# Side-chain replacements in a minibinder for a DUF4440 protein

The target is a DUF4440 domain-containing protein from Hyphomicrobiales.

Target sequence: MSGEPSLFSRASAEIIDLHRFFVDWFVAARANTVDFGRFERAMGKDLSMVAPDGHILDREAVVDHVRASRASCDDGFAISIEDIRPGWQDADTIVVLYVEAQLRAGKHSRRQSSAVFTTSSSAPNGVEWRHLHETWLQVPER

Starting binder sequence: MKTKYYVARANEKSPAALAIKVETYINDSGEESKKYTFIPVTEEKFKEQGFTGSQEITEEQYLKLTN

Predicted starting complex, target first:
Amino acid sequence: MSGEPSLFSRASAEIIDLHRFFVDWFVAARANTVDFGRFERAMGKDLSMVAPDGHILDREAVVDHVRASRASCDDGFAISIEDIRPGWQDADTIVVLYVEAQLRAGKHSRRQSSAVFTTSSSAPNGVEWRHLHETWLQVPER
Amino acid sequence: MKTKYYVARANEKSPAALAIKVETYINDSGEESKKYTFIPVTEEKFKEQGFTGSQEITEEQYLKLTN
């Protein structure tokens, strides 16, 4: 074995790194410091997503949404990621579960995510997002 | 529960800095888990605290960066 990071380690790093990217990309004062291409390279060509409200998005819709959300938040935006756990996996595919919480415009939210990653040599952490399913644990406060 | 704090830059050339809190705890399945919190930090605060790059910091330093 080459000593390369495990599939779970790569997927975990991708979850962390992408959410670090988001605290730059979505924040008006910081959006100029990061490149959207990092996000695009991580998204698999066949990506699908189920948003917390149950709406289904394809890759184009996900990418368009994130692009459009550039600089949409103030400096109070914060993200936490917790409880990253491995699920089913085979040689090139892994399911990973994690919880994401946000503070956005003073409002707290939490979602349970179930993500599928596949290996990809062109992706930032050697894995690309193939599917993401999110469920509210705590809906945004009003 | 064990908590560690860091300050980090997106990369060596970027002015953007990030405050990171990492909490280690036992989850509801009885397993050790972590919570990572990412808070944007202005370049002004980063430099005012005397930081030059990524490093572990104290709780007091973290609170100064994030409040």

All structures and binding outcomes here are computed predictions, not measurements.

## 1. D28E/K35F

The first candidate carries D28E/K35F, and the predicted verdict is a greatly impaired binder beside the starting design, which remains the baseline. Binder D28, in a loop, has no lasting target contact, while strand residue K35 rests against target S80 and E82. The candidate cannot be placed reliably, but a phenyl ring plausibly suits that polar, acidic patch poorly.

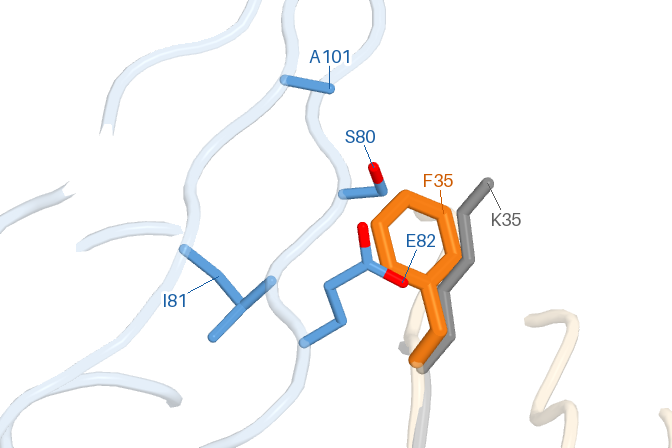
K35F laid onto the earlier pose near target S80 and E82, with the old side chain gray, the new one orange and target residues blue. Dashes in these pictures mark polar contacts in a single prediction; only those that persist from model to model count as bonds in the text.

## 2. A16G/S29A

The binder bearing A16G/S29A is predicted to outperform the baseline and takes its place. Both replacements trim loop residues. Position 16 leaves target T33 and grazes R30, while position 29 loses its hydrogen bond to target R85. Elsewhere, binder S14 settles against T33, P40 reaches target V27, and D28 now pairs with R85. The loops may fit better, though neither replacement can be credited alone.

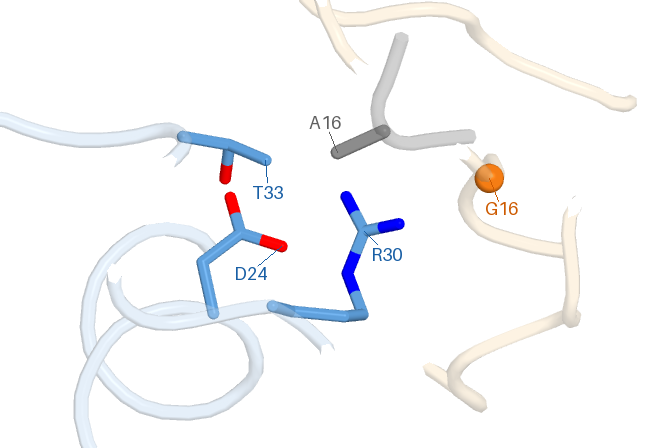
A16G beside target D24, R30 and T33.

## 3. L18F/Y25H

L18F/Y25H sharply weakens predicted binding. In the baseline's second strand, L18 lies against R20 and V23 of a target helix, and Y25 hydrogen-bonds to the backbone of target D83. No dependable model of the complex emerges, so contacts cannot explain the loss.

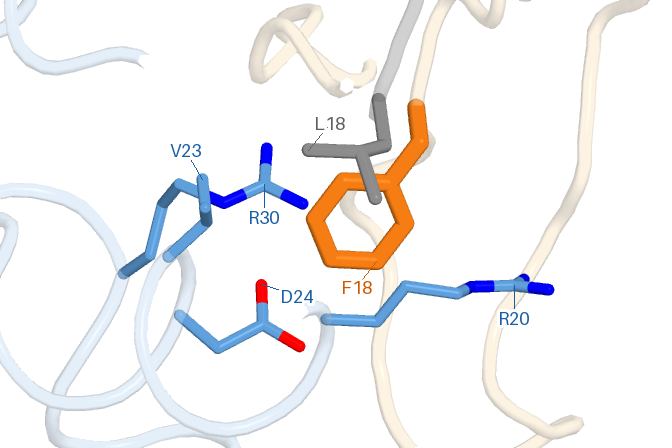
L18F near target R20, V23, D24 and R30.

## 4. S14Q/A17I

For S14Q/A17I, the computed verdict is a roughly equivalent binder, and the baseline stays. Loop position 14 trades packing on target T33 for a glancing contact with D24. Position 17 keeps its hydrogen bond to target R30. That bond uses the binder's backbone, which may be why a larger side chain is tolerated.

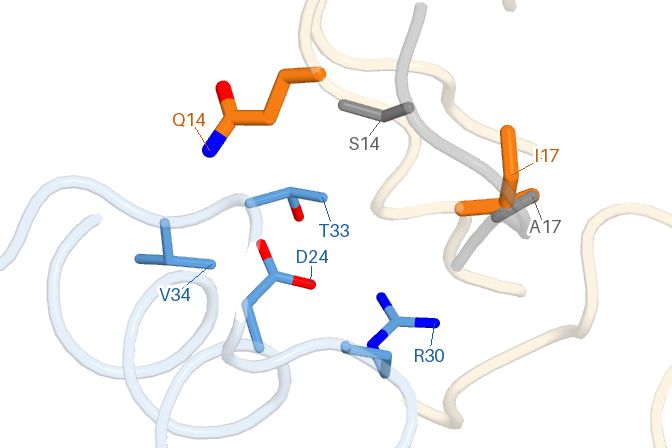
S14Q/A17I near target D24, R30, T33 and V34.

## 5. L18Y/P40V

The candidate with L18Y/P40V falls far short of the baseline in the prediction. Binder Y18 keeps target R20 and hydrogen-bonds to D24, but leaves V23. In the third strand, V40 retains proline's contacts with target V23, V27 and R30 while losing D75. An added hydrogen bond evidently does not guarantee a better interface.

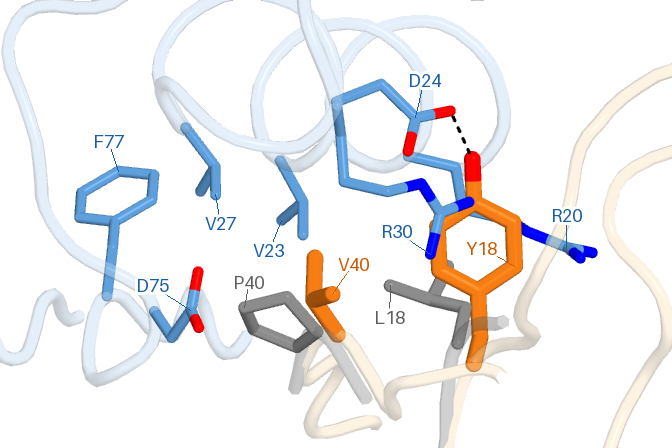
L18Y/P40V among target R20, V23, D24, V27, R30 and D75.

## 6. K35R/T42S

K35R/T42S leaves predicted binding about as it is, and is not kept. Binder R35 gives up target S80 but forms a salt bridge with E82, and binder T37 now hydrogen-bonds to S80. Loop position 42 loses a marginal contact with target D75. The charge pairing is chemically apt, yet brings no net gain here.

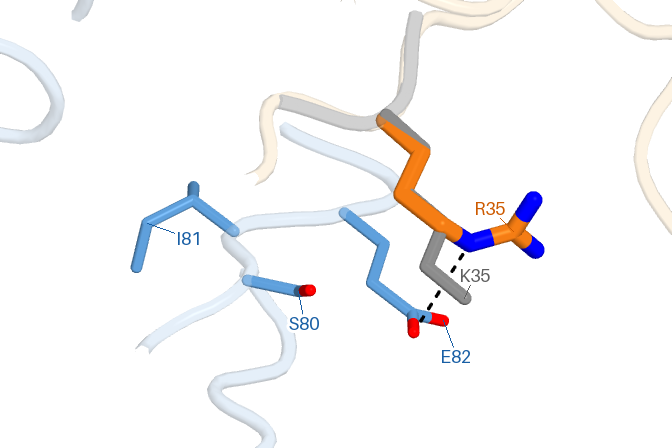
K35R beside target S80, I81 and E82.

## 7. L18F/D28R

The predicted verdict on L18F/D28R is a much poorer binder. F18 retains leucine's contacts and adds target D24, but binder F38 and P40 slip off target V23 and V27, respectively. Reversing the charge at position 28 removes the salt bridge to target R85. Either the bulky ring or the lost pairing could be responsible.

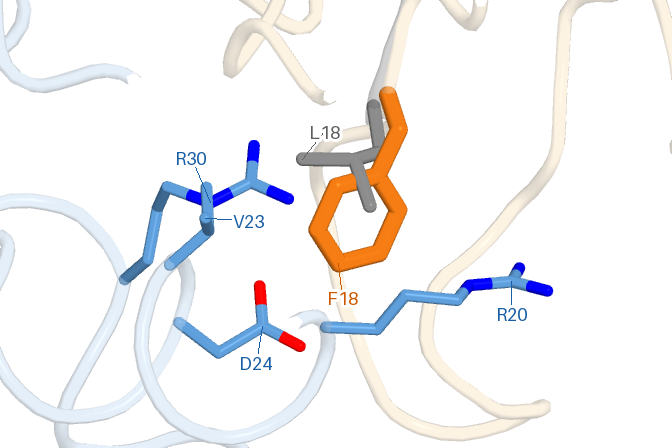
L18F against target R20, V23 and D24, with R30 nearby.

## 8. L18N/Y25E

The binder bearing L18N/Y25E is expected to underperform the baseline by a wide margin. N18 exchanges leucine's packing for hydrogen bonds to target R20 and D24. E25 loses tyrosine's bond to target D83, as does binder N27. A carboxylate at 25 may be unwelcome near the target's acidic E82 and D83, which clouds any judgment of N18.

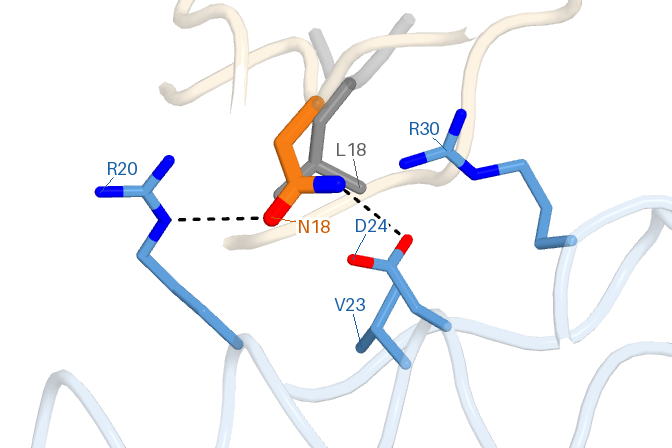
L18N near target R20, V23, D24 and R30.

## 9. N27S/D28F

N27S/D28F weakens predicted binding. Binder N27, in the second strand, hydrogen-bonds to target D83, and D28 pairs with target R85. Serine is probably too short for the first role, and phenylalanine has no charge for the second. Neither holds a contact, and nothing compensates.

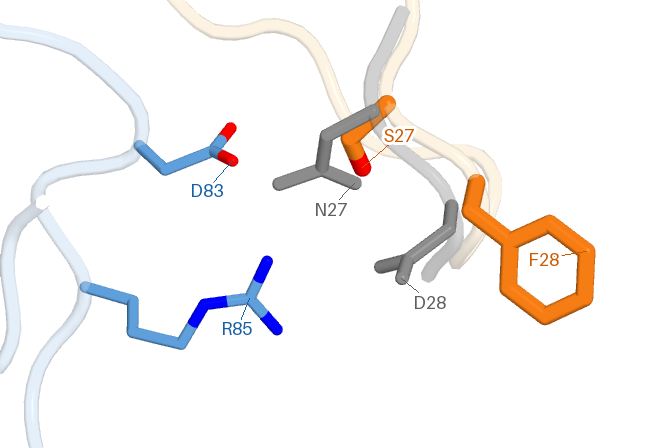
N27S/D28F near target D83 and R85.

## 10. N27D/P40D

For N27D/P40D, the computed verdict is a severely impaired binder with no trustworthy bound arrangement. In the baseline pose, D27 would face the like charge of target D83. D40 would bring charge to target V23 and V27, where proline offers a nonpolar ring. Both are plausible liabilities.

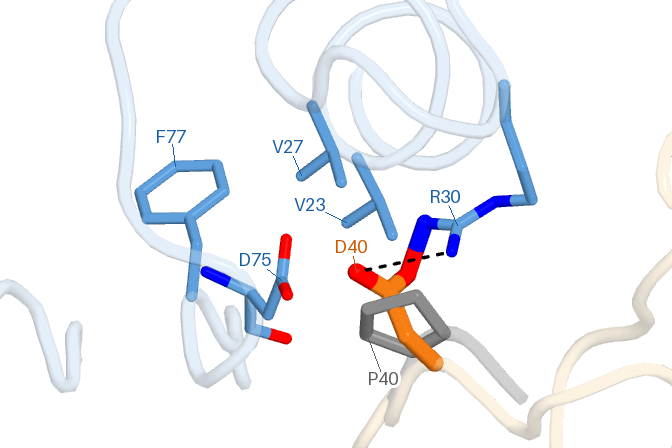
P40D near target V23, V27, R30 and D75.

## 11. F38M/I39V

The candidate with F38M/I39V is predicted to trail the baseline. In the third strand, M38 preserves backbone pairing with target I79 and packs against it, keeping H19 and R20 but losing V23. Position 39 only brushes target V23 and A78 in either form. Binder P40 also loses target V27 and D75, suggesting that the aromatic ring helps seat this stretch.

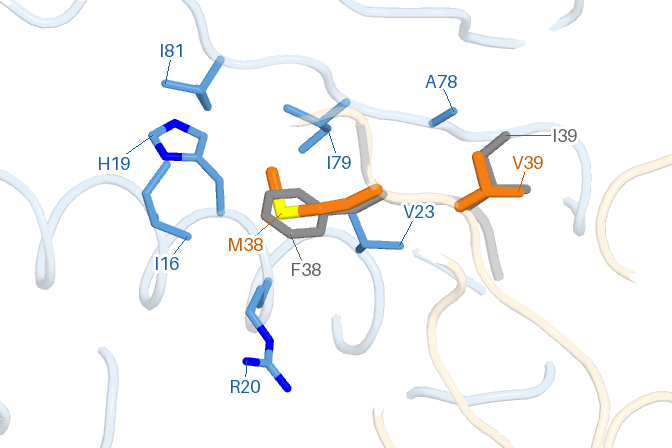
F38M/I39V near target H19, R20, V23, A78 and I79.

## 12. L18D/K35R

L18D/K35R strengthens predicted binding, and this candidate becomes the baseline. Binder D18 gives up target V23 but forms salt bridges with R20 and R30, despite the nearby negative charge of D24. Binder R35 again pairs with target E82. Since K35R alongside T42S made little difference, aspartate is the likelier source of the gain, though it is not tested alone.

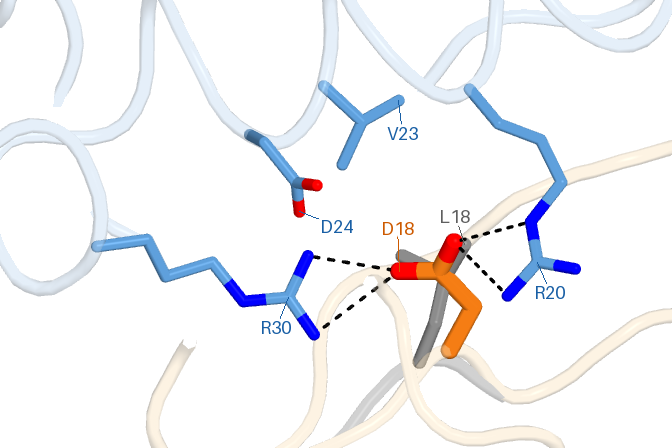
L18D near target R20, V23, D24 and R30.

## 13. R35P/Y36L

The predicted verdict on R35P/Y36L is a far weaker binder, and no reliable complex is found. Baseline R35 pairs with target E82, while Y36 covers target I16 and shares backbone hydrogen bonds with I81. Proline removes the charge and probably distorts the pairing strand, and leucine offers I16 a smaller surface.

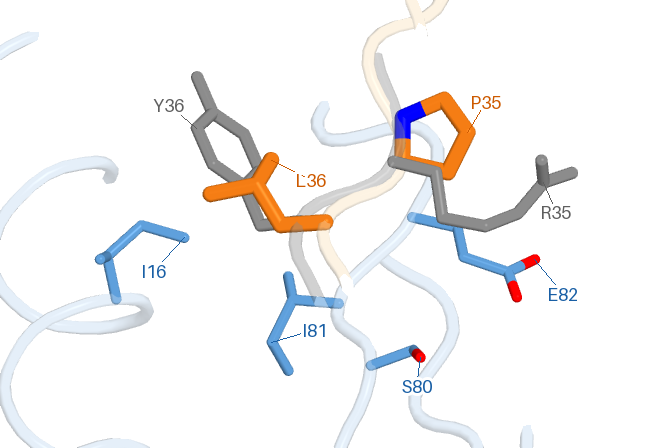
R35P/Y36L laid onto the earlier pose near target I16, S80, I81 and E82.

## 14. D18Y/R35K

The binder bearing D18Y/R35K performs far below the baseline in the prediction. Y18 packs against target R20 and hydrogen-bonds to it, but aspartate's salt bridges to R20 and R30 are gone. The restored K35 touches target S80 and E82 without a salt bridge. The result supports the inference that position 18 benefits more from negative charge than from bulk.

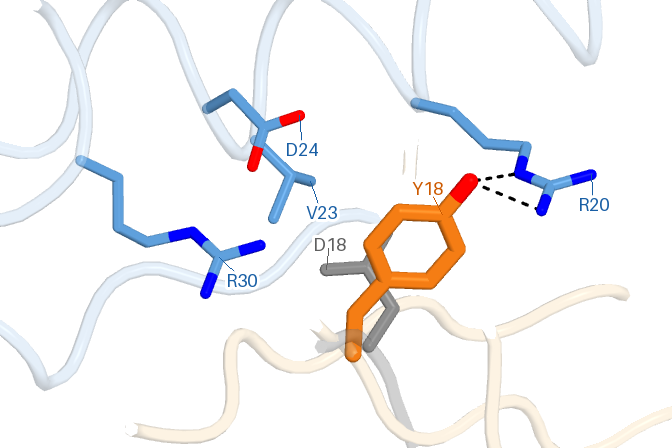
D18Y near target R20, V23, D24 and R30.

## 15. S14R/N27Y

S14R/N27Y lowers predicted binding. Binder R14 packs against target T33, which serine only skims, but Y27 finds no stable partner. Both position 27 and binder S33 lose their hydrogen bonds to target D83. That loss may outweigh the added packing, consistent with the other replacements of N27.

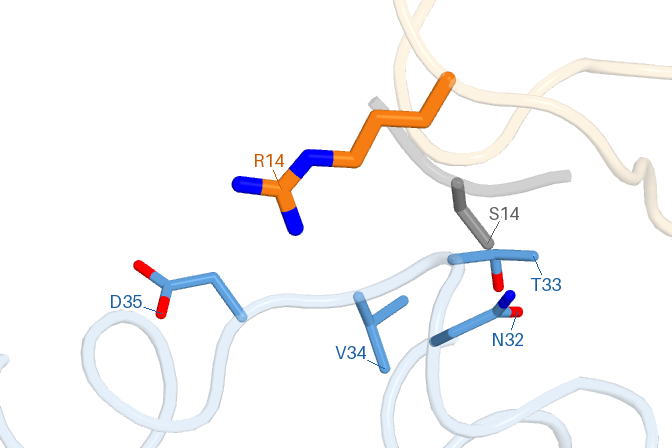
S14R near target N32, T33, V34 and D35, with the old binder laid onto the new pose.

## 16. R9K/S14N

For R9K/S14N, the computed verdict is an impaired binder. Loop position 9 loses its backbone hydrogen bond to target R20. N14 moves to target D17 and R20, hydrogen-bonding to D17, while binder K13 and P15 reach target R38 and V34, respectively. This apparent shift comes with the loss of the salt bridge between binder D18 and target R30, which may explain the decline.

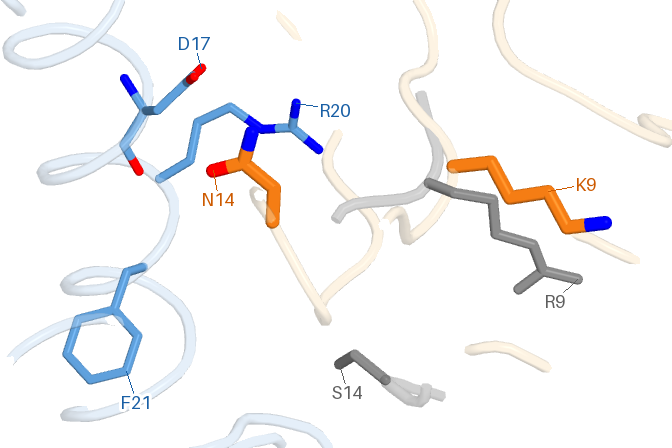
R9K/S14N near target D17, R20 and F21, with the old binder laid onto the new pose.

## What the predictions favor

The best design is candidate 12, carrying A16G/L18D/S29A/K35R. It is predicted to bind better than the starting design, with a confidently modelled interface.

Final binder sequence: MKTKYYVARANEKSPGADAIKVETYINDAGEESKRYTFIPVTEEKFKEQGFTGSQEITEEQYLKLTN

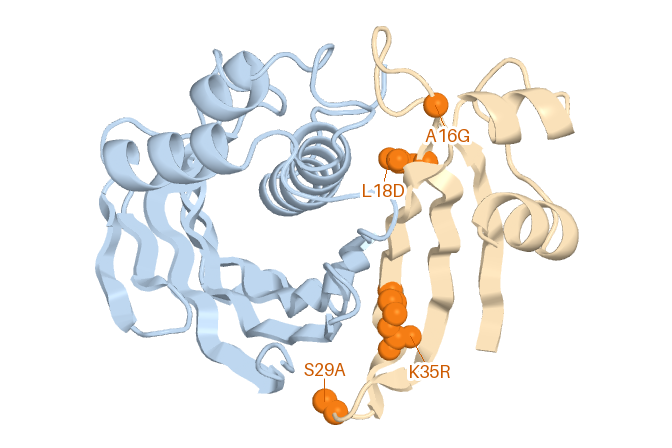
The final complex, with the target pale blue, the binder pale orange and side chains that differ from the start as orange spheres.

The predictions favor an intact binder strand whose K34, Y36 and F38 pair through their backbones with target D83, I81 and I79. Aromatic side chains at 36 and 38 cover target I16 and its helix, and proline at 40 fits against target V23, V27 and R30.

Around this core, the favored binder matches the target's polar groups. Aspartate at 18 engages target R20 and R30, arginine at 35 meets E82, and N27 and S33 hydrogen-bond to D83. Aspartate at 28 is worth keeping, although its pairing with target R85 is not seen in every model. Small residues at 16 and 29 are favored together.

The changes to avoid, with the caution that all come in pairs, are aromatic rings at 18, proline or phenylalanine at 35, acidic residues at 25, 27 or 40, and loss of the rings at 36 and 38.